Designing a helical minibinder against a HigA antidote protein

A surface that mixes exposed hydrophobic side chains with positive charges poses two chemical problems at once: a binder must cover the greasy portion closely, and it must accommodate the charges without stripping away their water uncompensated. The site considered here is such a surface, on the HigA family addiction module antidote protein of an unclassified Synechococcus. All structures are computed, and each effect comes from comparing predicted interfaces, with nothing measured.

Target sequence: MTRAANQESRINAIVKGRRAITADTDLRLCRFFGFSEGFWLRMQTSHDLKLAKQALANVLPAIEPLQST

Starting binder, 80 residues: NEEEEEEAIEIALDLLEDTKAVVDLAEDVLEDLMEEASEAAKSKNSEGASRLRRMAADLRENYEKATSFIQKVEAAASSD

The binder meets the target with two helices. On the first, Leu15, Val22 and Leu25 lie along a strip running from the target's Phe32 past Trp40 to His47, while acidic side chains pair with the target's Arg28 and Lys50. The second sets Leu59, Asn62, Lys65 and Phe69 against the target's aromatic cluster of Phe32, Phe33, Phe35, Phe39 and Trp40. Every change below is in the binder, and each step is compared with the baseline, the best design up to that point.

The first step, Lys72Ala, is predicted to leave binding about where it was. Neither side chain at this second-helix position makes steady contact with the target, which probably explains the indifference. Elsewhere, the binder's Leu15 and Asp24 gain contacts with the target's Arg28 and Arg18, to no evident benefit. The baseline stays.

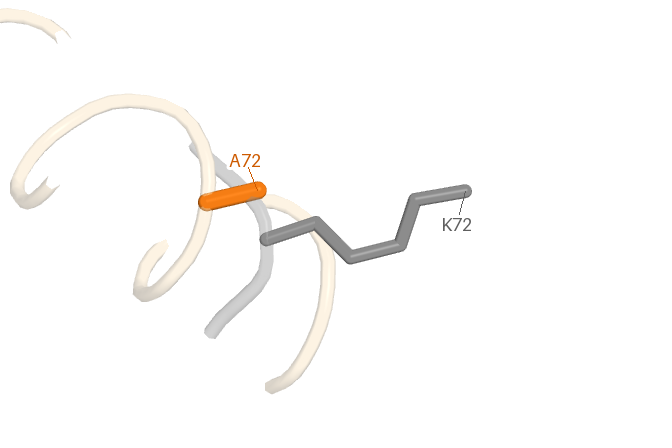
Lys72Ala, with no target residue near enough to draw; close-ups show old side chains in gray, new ones in orange and target residues in blue. In every panel, a dashed line is a polar contact in that particular model; a bond that most other predictions lack is treated as absent in the text.

The Glu35Ser/Leu59Arg/Phe69Leu variant is predicted to be a far worse binder than the baseline. It cannot be placed reliably, so only the former contacts are known. The binder's Glu35 pairs with the target's Lys50, Phe69 covers Phe32 and Phe33, and Leu59 rests on Phe39, Trp40 and Met43. Burying arginine among those last three is a plausible cause, though the changes cannot be separated.

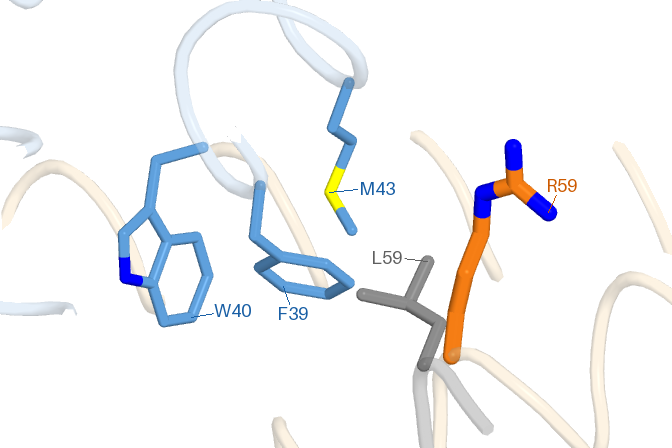
Leu59Arg beside the target's Phe39, Trp40 and Met43.

With Asp18Tyr/Ala26Tyr/Lys65His, the modelled grip is far weaker, and no dependable binding arrangement emerges. In the baseline, the binder's Asp18 forms a salt bridge with the target's Arg28, Ala26 lies against Trp40, and Lys65 against Phe35. Tyrosine cannot keep that bridge, and at position 26 it may be too large for the space an alanine fills.

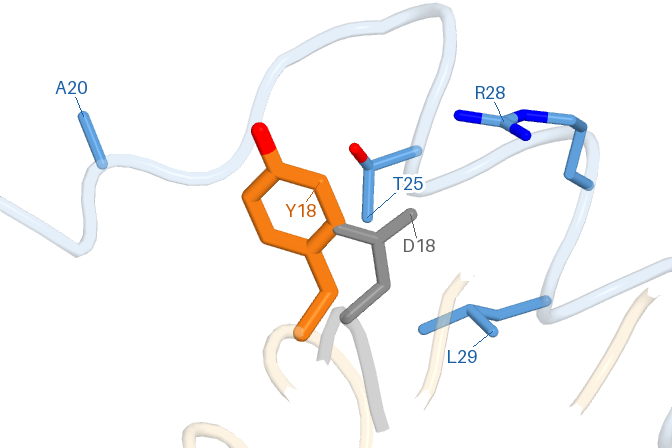
Asp18Tyr, laid onto the earlier pose, with the target's Ala20, Thr25, Arg28 and Leu29.

Ala21Ile counts as affinity-enhancing in the prediction. On the first helix, alanine reaches only the target's Arg19, whereas isoleucine lies against both Arg18 and Arg19. Arginine has a hydrocarbon stem beneath its charged tip, and the larger side chain probably gains by covering these stems. The change is carried forward, and in the new baseline the binder's Asp24 and Asp28 both form salt bridges with the target's Arg18.

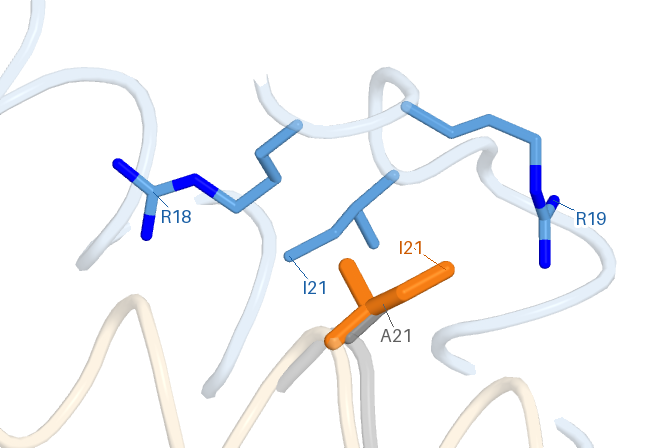
Ala21Ile with the target's Arg18, Arg19 and Ile21.

After Asp28Leu, the binder is expected to hold the target more loosely than the baseline does. Leucine preserves the contact with the target's His47 but cannot pair with Arg18, which also slips away from the binder's Ile21 and Asp24. Since this change is made alone, it suggests that the carboxylate holds the arginine where its other partners can reach it.

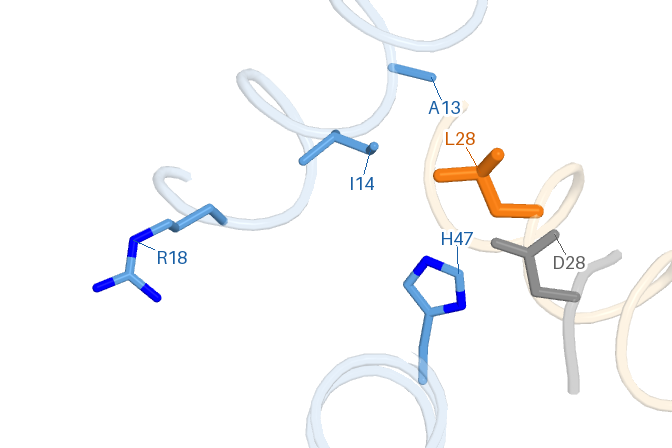
Asp28Leu with the target's Ala13, Ile14, Arg18 and His47.

With Leu15Val/Asp24Tyr/Asp32Ile, modelled binding appears far less tight. The binder's residue 15 trades the target's Phe32 for Leu29, and Tyr24 touches the target's Ile14 instead of pairing with Arg18, which loses its bridge to Asp28 too. The binder's Ile32 still touches the target's Lys50 but gives up both the salt bridge to it and the hydrogen bond to His47. The new nonpolar contacts seem poor compensation.

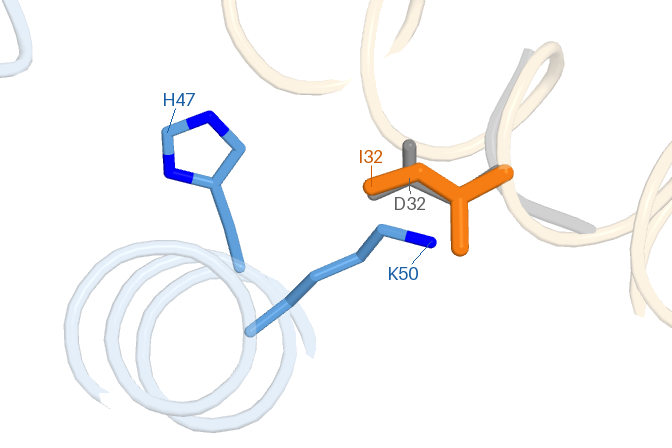
Asp32Ile with the target's His47 and Lys50, the old binder laid onto the new pose.

Asp32Lys/Glu36Arg/Leu59Met is predicted to impair binding severely, leaving the binder's position uncertain. Two acids near the target's Lys50, one paired with it and one only grazing it, become bases, so repulsion is a reasonable inference. Methionine keeps position 59 hydrophobic where leucine meets the target's Phe39, Trp40 and Met43, and its own effect is unknown.

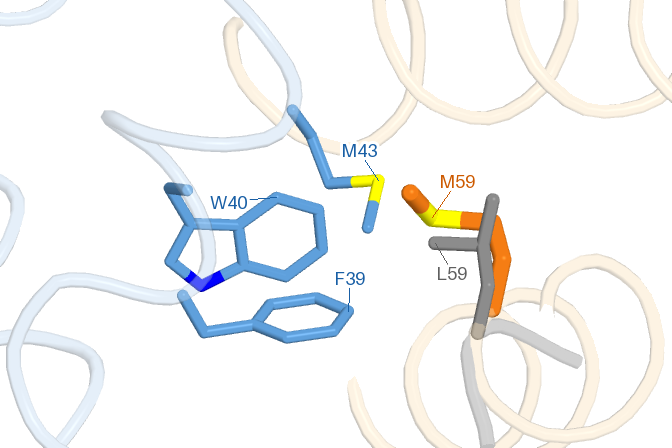
Leu59Met beside the target's Phe39, Trp40 and Met43.

The Ile21Met/Glu35Ala/Lys65Arg variant is a worse binder than the baseline in the prediction. Methionine keeps the target's Arg18 and Arg19 and adds its Ile21, while the binder's Arg65 stays on Phe35 and gains a hydrogen bond to the backbone of Phe33. Against this, alanine forfeits the salt bridge with the target's Lys50, and the binder's Val29 leaves Met43. These losses may outweigh the additions.

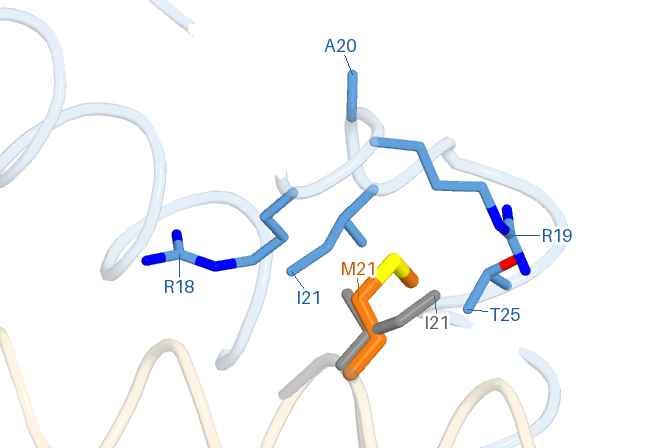
Ile21Met with the target's Arg18, Arg19, Ala20, Ile21 and Thr25.

With Val22Gly/Leu25Glu/Asp28Asn, the predicted grip is much poorer. The binder's Val22 fits against the target's Ile21, Leu29 and Trp40, where glycine, also a poor helix former, keeps only glancing contact. Glu25 abandons leucine's packing on the target's Arg18, Met43, Gln44 and His47 and brings a negative charge close to Asp48, while Asn28 loses the Arg18 bridge. The binder's Ala26 and Leu59 also leave the target's Trp40, suggesting a general loosening of the core.

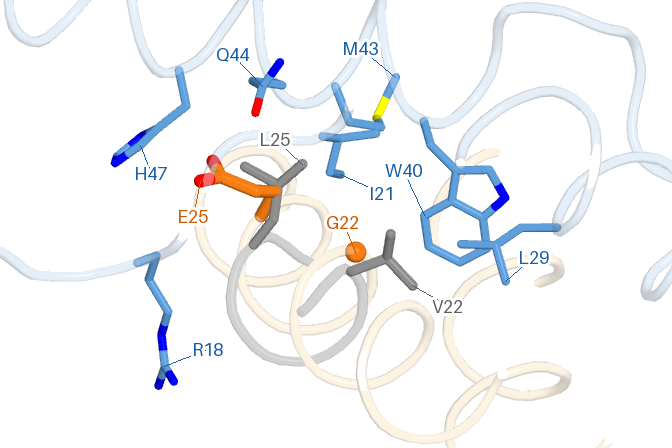
Leu25Glu and Val22Gly with target residues including Ile21, Leu29, Trp40, Met43 and His47.

Glu17Asp registers as affinity-neutral in the computation. Glutamate has no steady partner in this comparison, and the shorter aspartate merely brushes the target's Arg19. Keeping the charge at such a peripheral position probably alters little, and the baseline is retained.

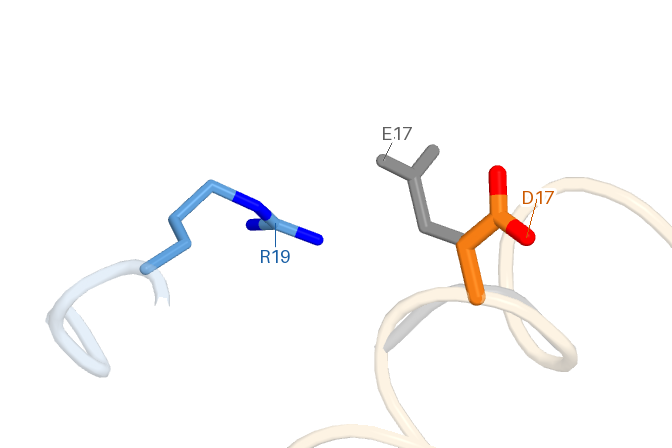
Glu17Asp near the target's Arg19.

After Glu36Asp/Lys65Met/Ala66Leu, the binder is predicted to hold on more tightly than the baseline does. On the second helix, Met65 adds the target's Phe33 to the existing Phe35 contact, and Leu66 lies against Phe33, Phe35 and Trp40, where alanine scarcely reaches Phe33. The binder's Asp36 forms a salt bridge with the target's Lys50 as Asp32 loses its own. Elsewhere, the binder's Leu15 gains the target's Arg28, and Asp18 a hydrogen bond to Thr25. Fuller coverage of the aromatic cluster is a likely explanation, although no change is isolated. All three enter the baseline.

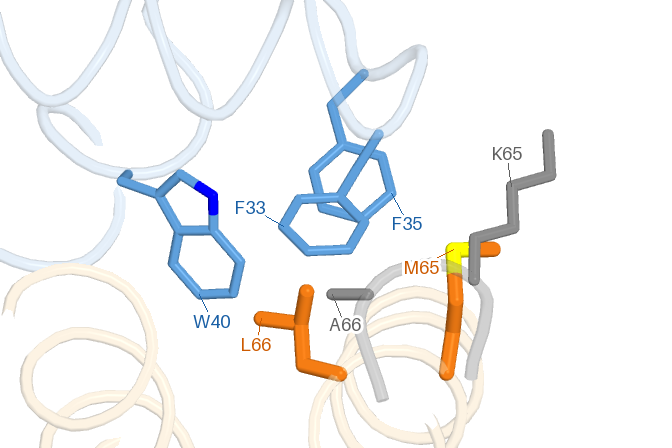
Lys65Met and Ala66Leu with the target's Phe33, Phe35 and Trp40.

With Leu13Met/Asn62Phe/Met65Trp, the computed interface appears less tight. The binder's residue 13 remains out of contact. Phe62 adds the target's Trp40 to Phe35, but Trp65 retains only Phe33. On the first helix, the binder's Asp18, Asp24 and Ala26 lose their hydrogen bond to Thr25, salt bridge with Arg18 and contact with Trp40, respectively. Two large rings may crowd the aromatic cluster enough to shift the binder.

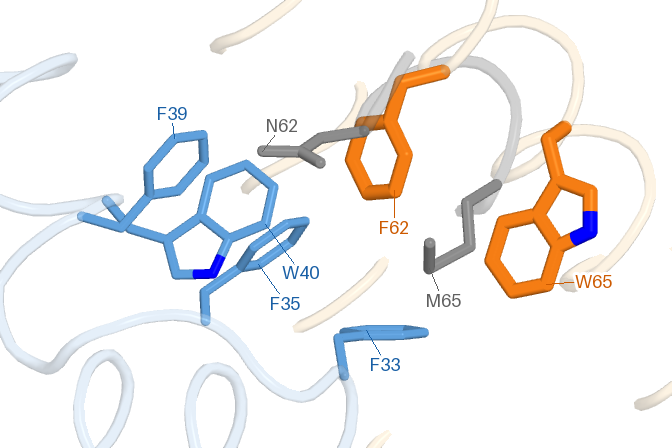
Asn62Phe and Met65Trp with the target's Phe33, Phe35, Phe39 and Trp40.

Leu25Tyr/Glu35Trp/Asn62Ile is expected to impair binding greatly. Tyrosine keeps all of leucine's partners and adds a hydrogen bond to the target's Gln44, and isoleucine extends from the target's Phe35 to Phe39 and Trp40. Tryptophan, however, surrenders the Lys50 bridge and finds no partner. The binder's Ile21 and Asp24 also lose the target's Arg18, and Ala26 loses Trp40, so the local gains may come at the expense of the overall fit.

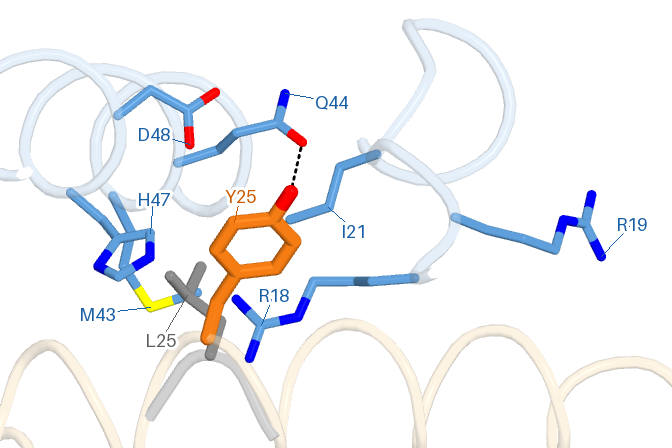
Leu25Tyr with target residues including Arg18, Met43, Gln44 and His47, the old binder laid onto the new pose.

The Ala8Ile/Asp18Gln/Leu66Gln variant is modelled as a far worse binder, with no trustworthy placement. In the baseline, the binder's Ala8 only skims the target's Phe32, Asp18 hydrogen-bonds to Thr25, and Leu66 nestles among Phe33, Phe35 and Trp40. A polar amide would be poorly satisfied among those rings, making position 66 a suspect, though the other changes may contribute.

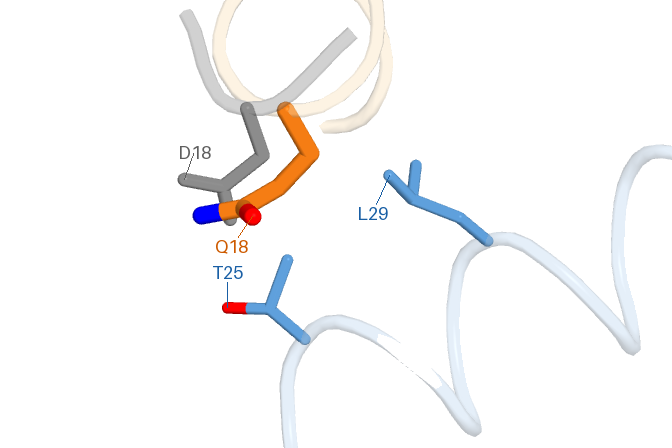
Asp18Gln, laid onto the earlier pose, with the target's Thr25 and Leu29.

With Leu15Phe/Asp18Gln/Leu25Thr, the expected grip is much weaker. Phenylalanine keeps the target's Arg28, Leu29 and Phe32, and glutamine keeps the hydrogen bond to Thr25 while losing Leu29. Threonine retains the target's Ile21 and Met43 but falls short of Arg18, Gln44 and His47, and several neighboring contacts rearrange. An underfilled site at the binder's position 25 is a plausible contributor.

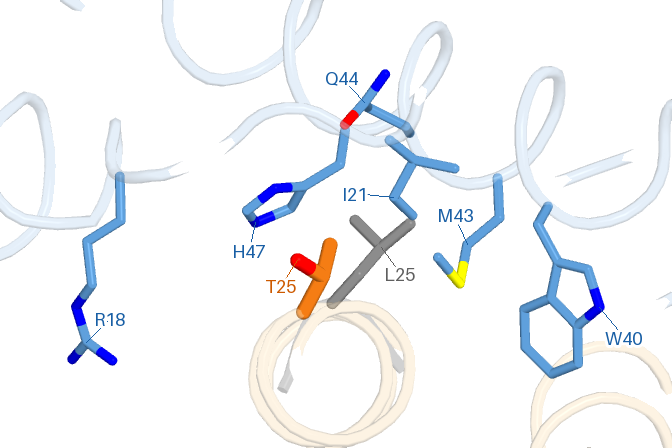
Leu25Thr with the target's Arg18, Ile21, Trp40, Met43, Gln44 and His47.

Leu13Ile/Asp36Glu/Phe69Ala is strongly affinity-reducing by prediction. The binder's residue 13 still makes no steady contact, and glutamate preserves the bridge to the target's Lys50. Alanine at 69, however, keeps only the target's Phe33 and loses Phe32. Removal of the ring is the likeliest cause, as the other two changes are conservative, but it is not tested alone.

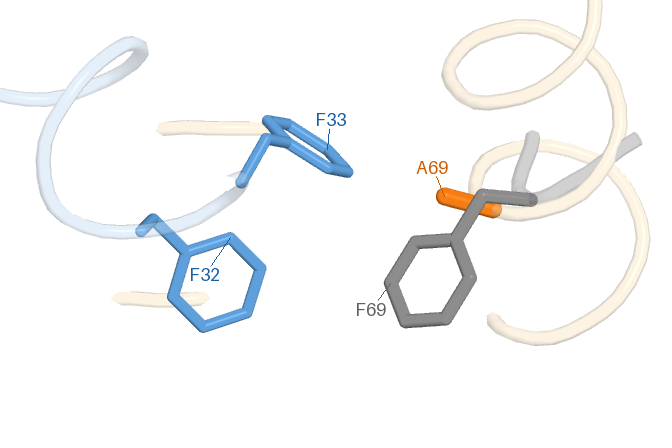
Phe69Ala with the target's Phe32 and Phe33.

After Asp18Gln/Val22Ile/Asp24Gly, the predicted hold is looser than the baseline's. Isoleucine keeps valine's partners, but glutamine here lacks the hydrogen bond to the target's Thr25, and glycine gives up the Arg18 salt bridge. The binder's Ile21 also loses the target's Arg18, and Leu15 loses Arg28 and Leu29. A new bridge from the binder's Asp14 to the target's Arg28 apparently does not repay these losses.

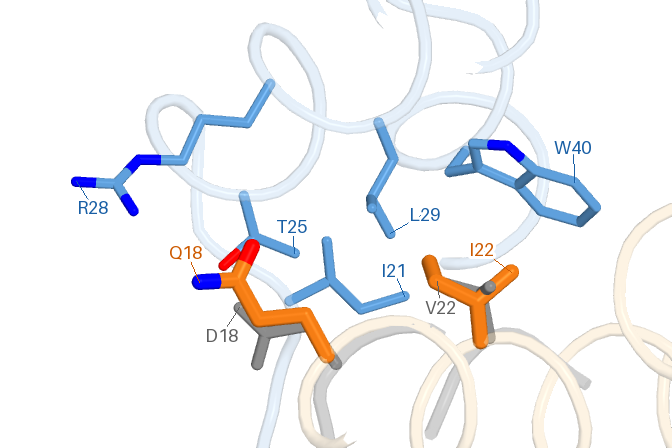
Val22Ile and Asp18Gln with the target's Ile21, Thr25, Arg28, Leu29 and Trp40.

The best design overall is therefore Ala21Ile/Glu36Asp/Lys65Met/Ala66Leu. It is predicted to bind far better than the starting design, and its interface is modelled with confidence.

Final sequence: NEEEEEEAIEIALDLLEDTKIVVDLAEDVLEDLMEDASEAAKSKNSEGASRLRRMAADLRENYEMLTSFIQKVEAAASSD

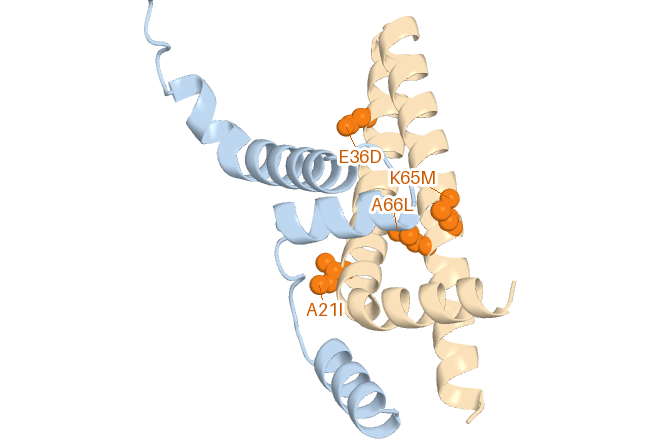
The final complex, with the target in pale blue, the binder in pale orange and side chains that differ from the start as orange spheres.

For this target, the predictions favor a closely fitted hydrophobic core with an acidic rim. On the binder's first helix, Leu15, Val22 and Leu25 supply medium-sized aliphatic side chains, position 26 stays small beside the target's Trp40, and Ile21 covers the stems of the target's Arg18 and Arg19. On the second, Leu59, Met65, Leu66 and the ring of Phe69 cover the target's aromatic cluster. At the rim, the favored design has the binder's Asp24 and Asp28 facing the target's Arg18, Asp18 at Thr25, and Asp32, Glu35 and Asp36 around His47 and Lys50.

The predictions disfavor removing those acids, placing positive charge near the target's Lys50, putting polar or undersized residues in the core, and adding bulky rings at the binder's positions 25, 26, 62 and 65. The benefit of Ile21 and the value of Asp28 rest on single changes; the other preferences are inferred from combinations and are less certain.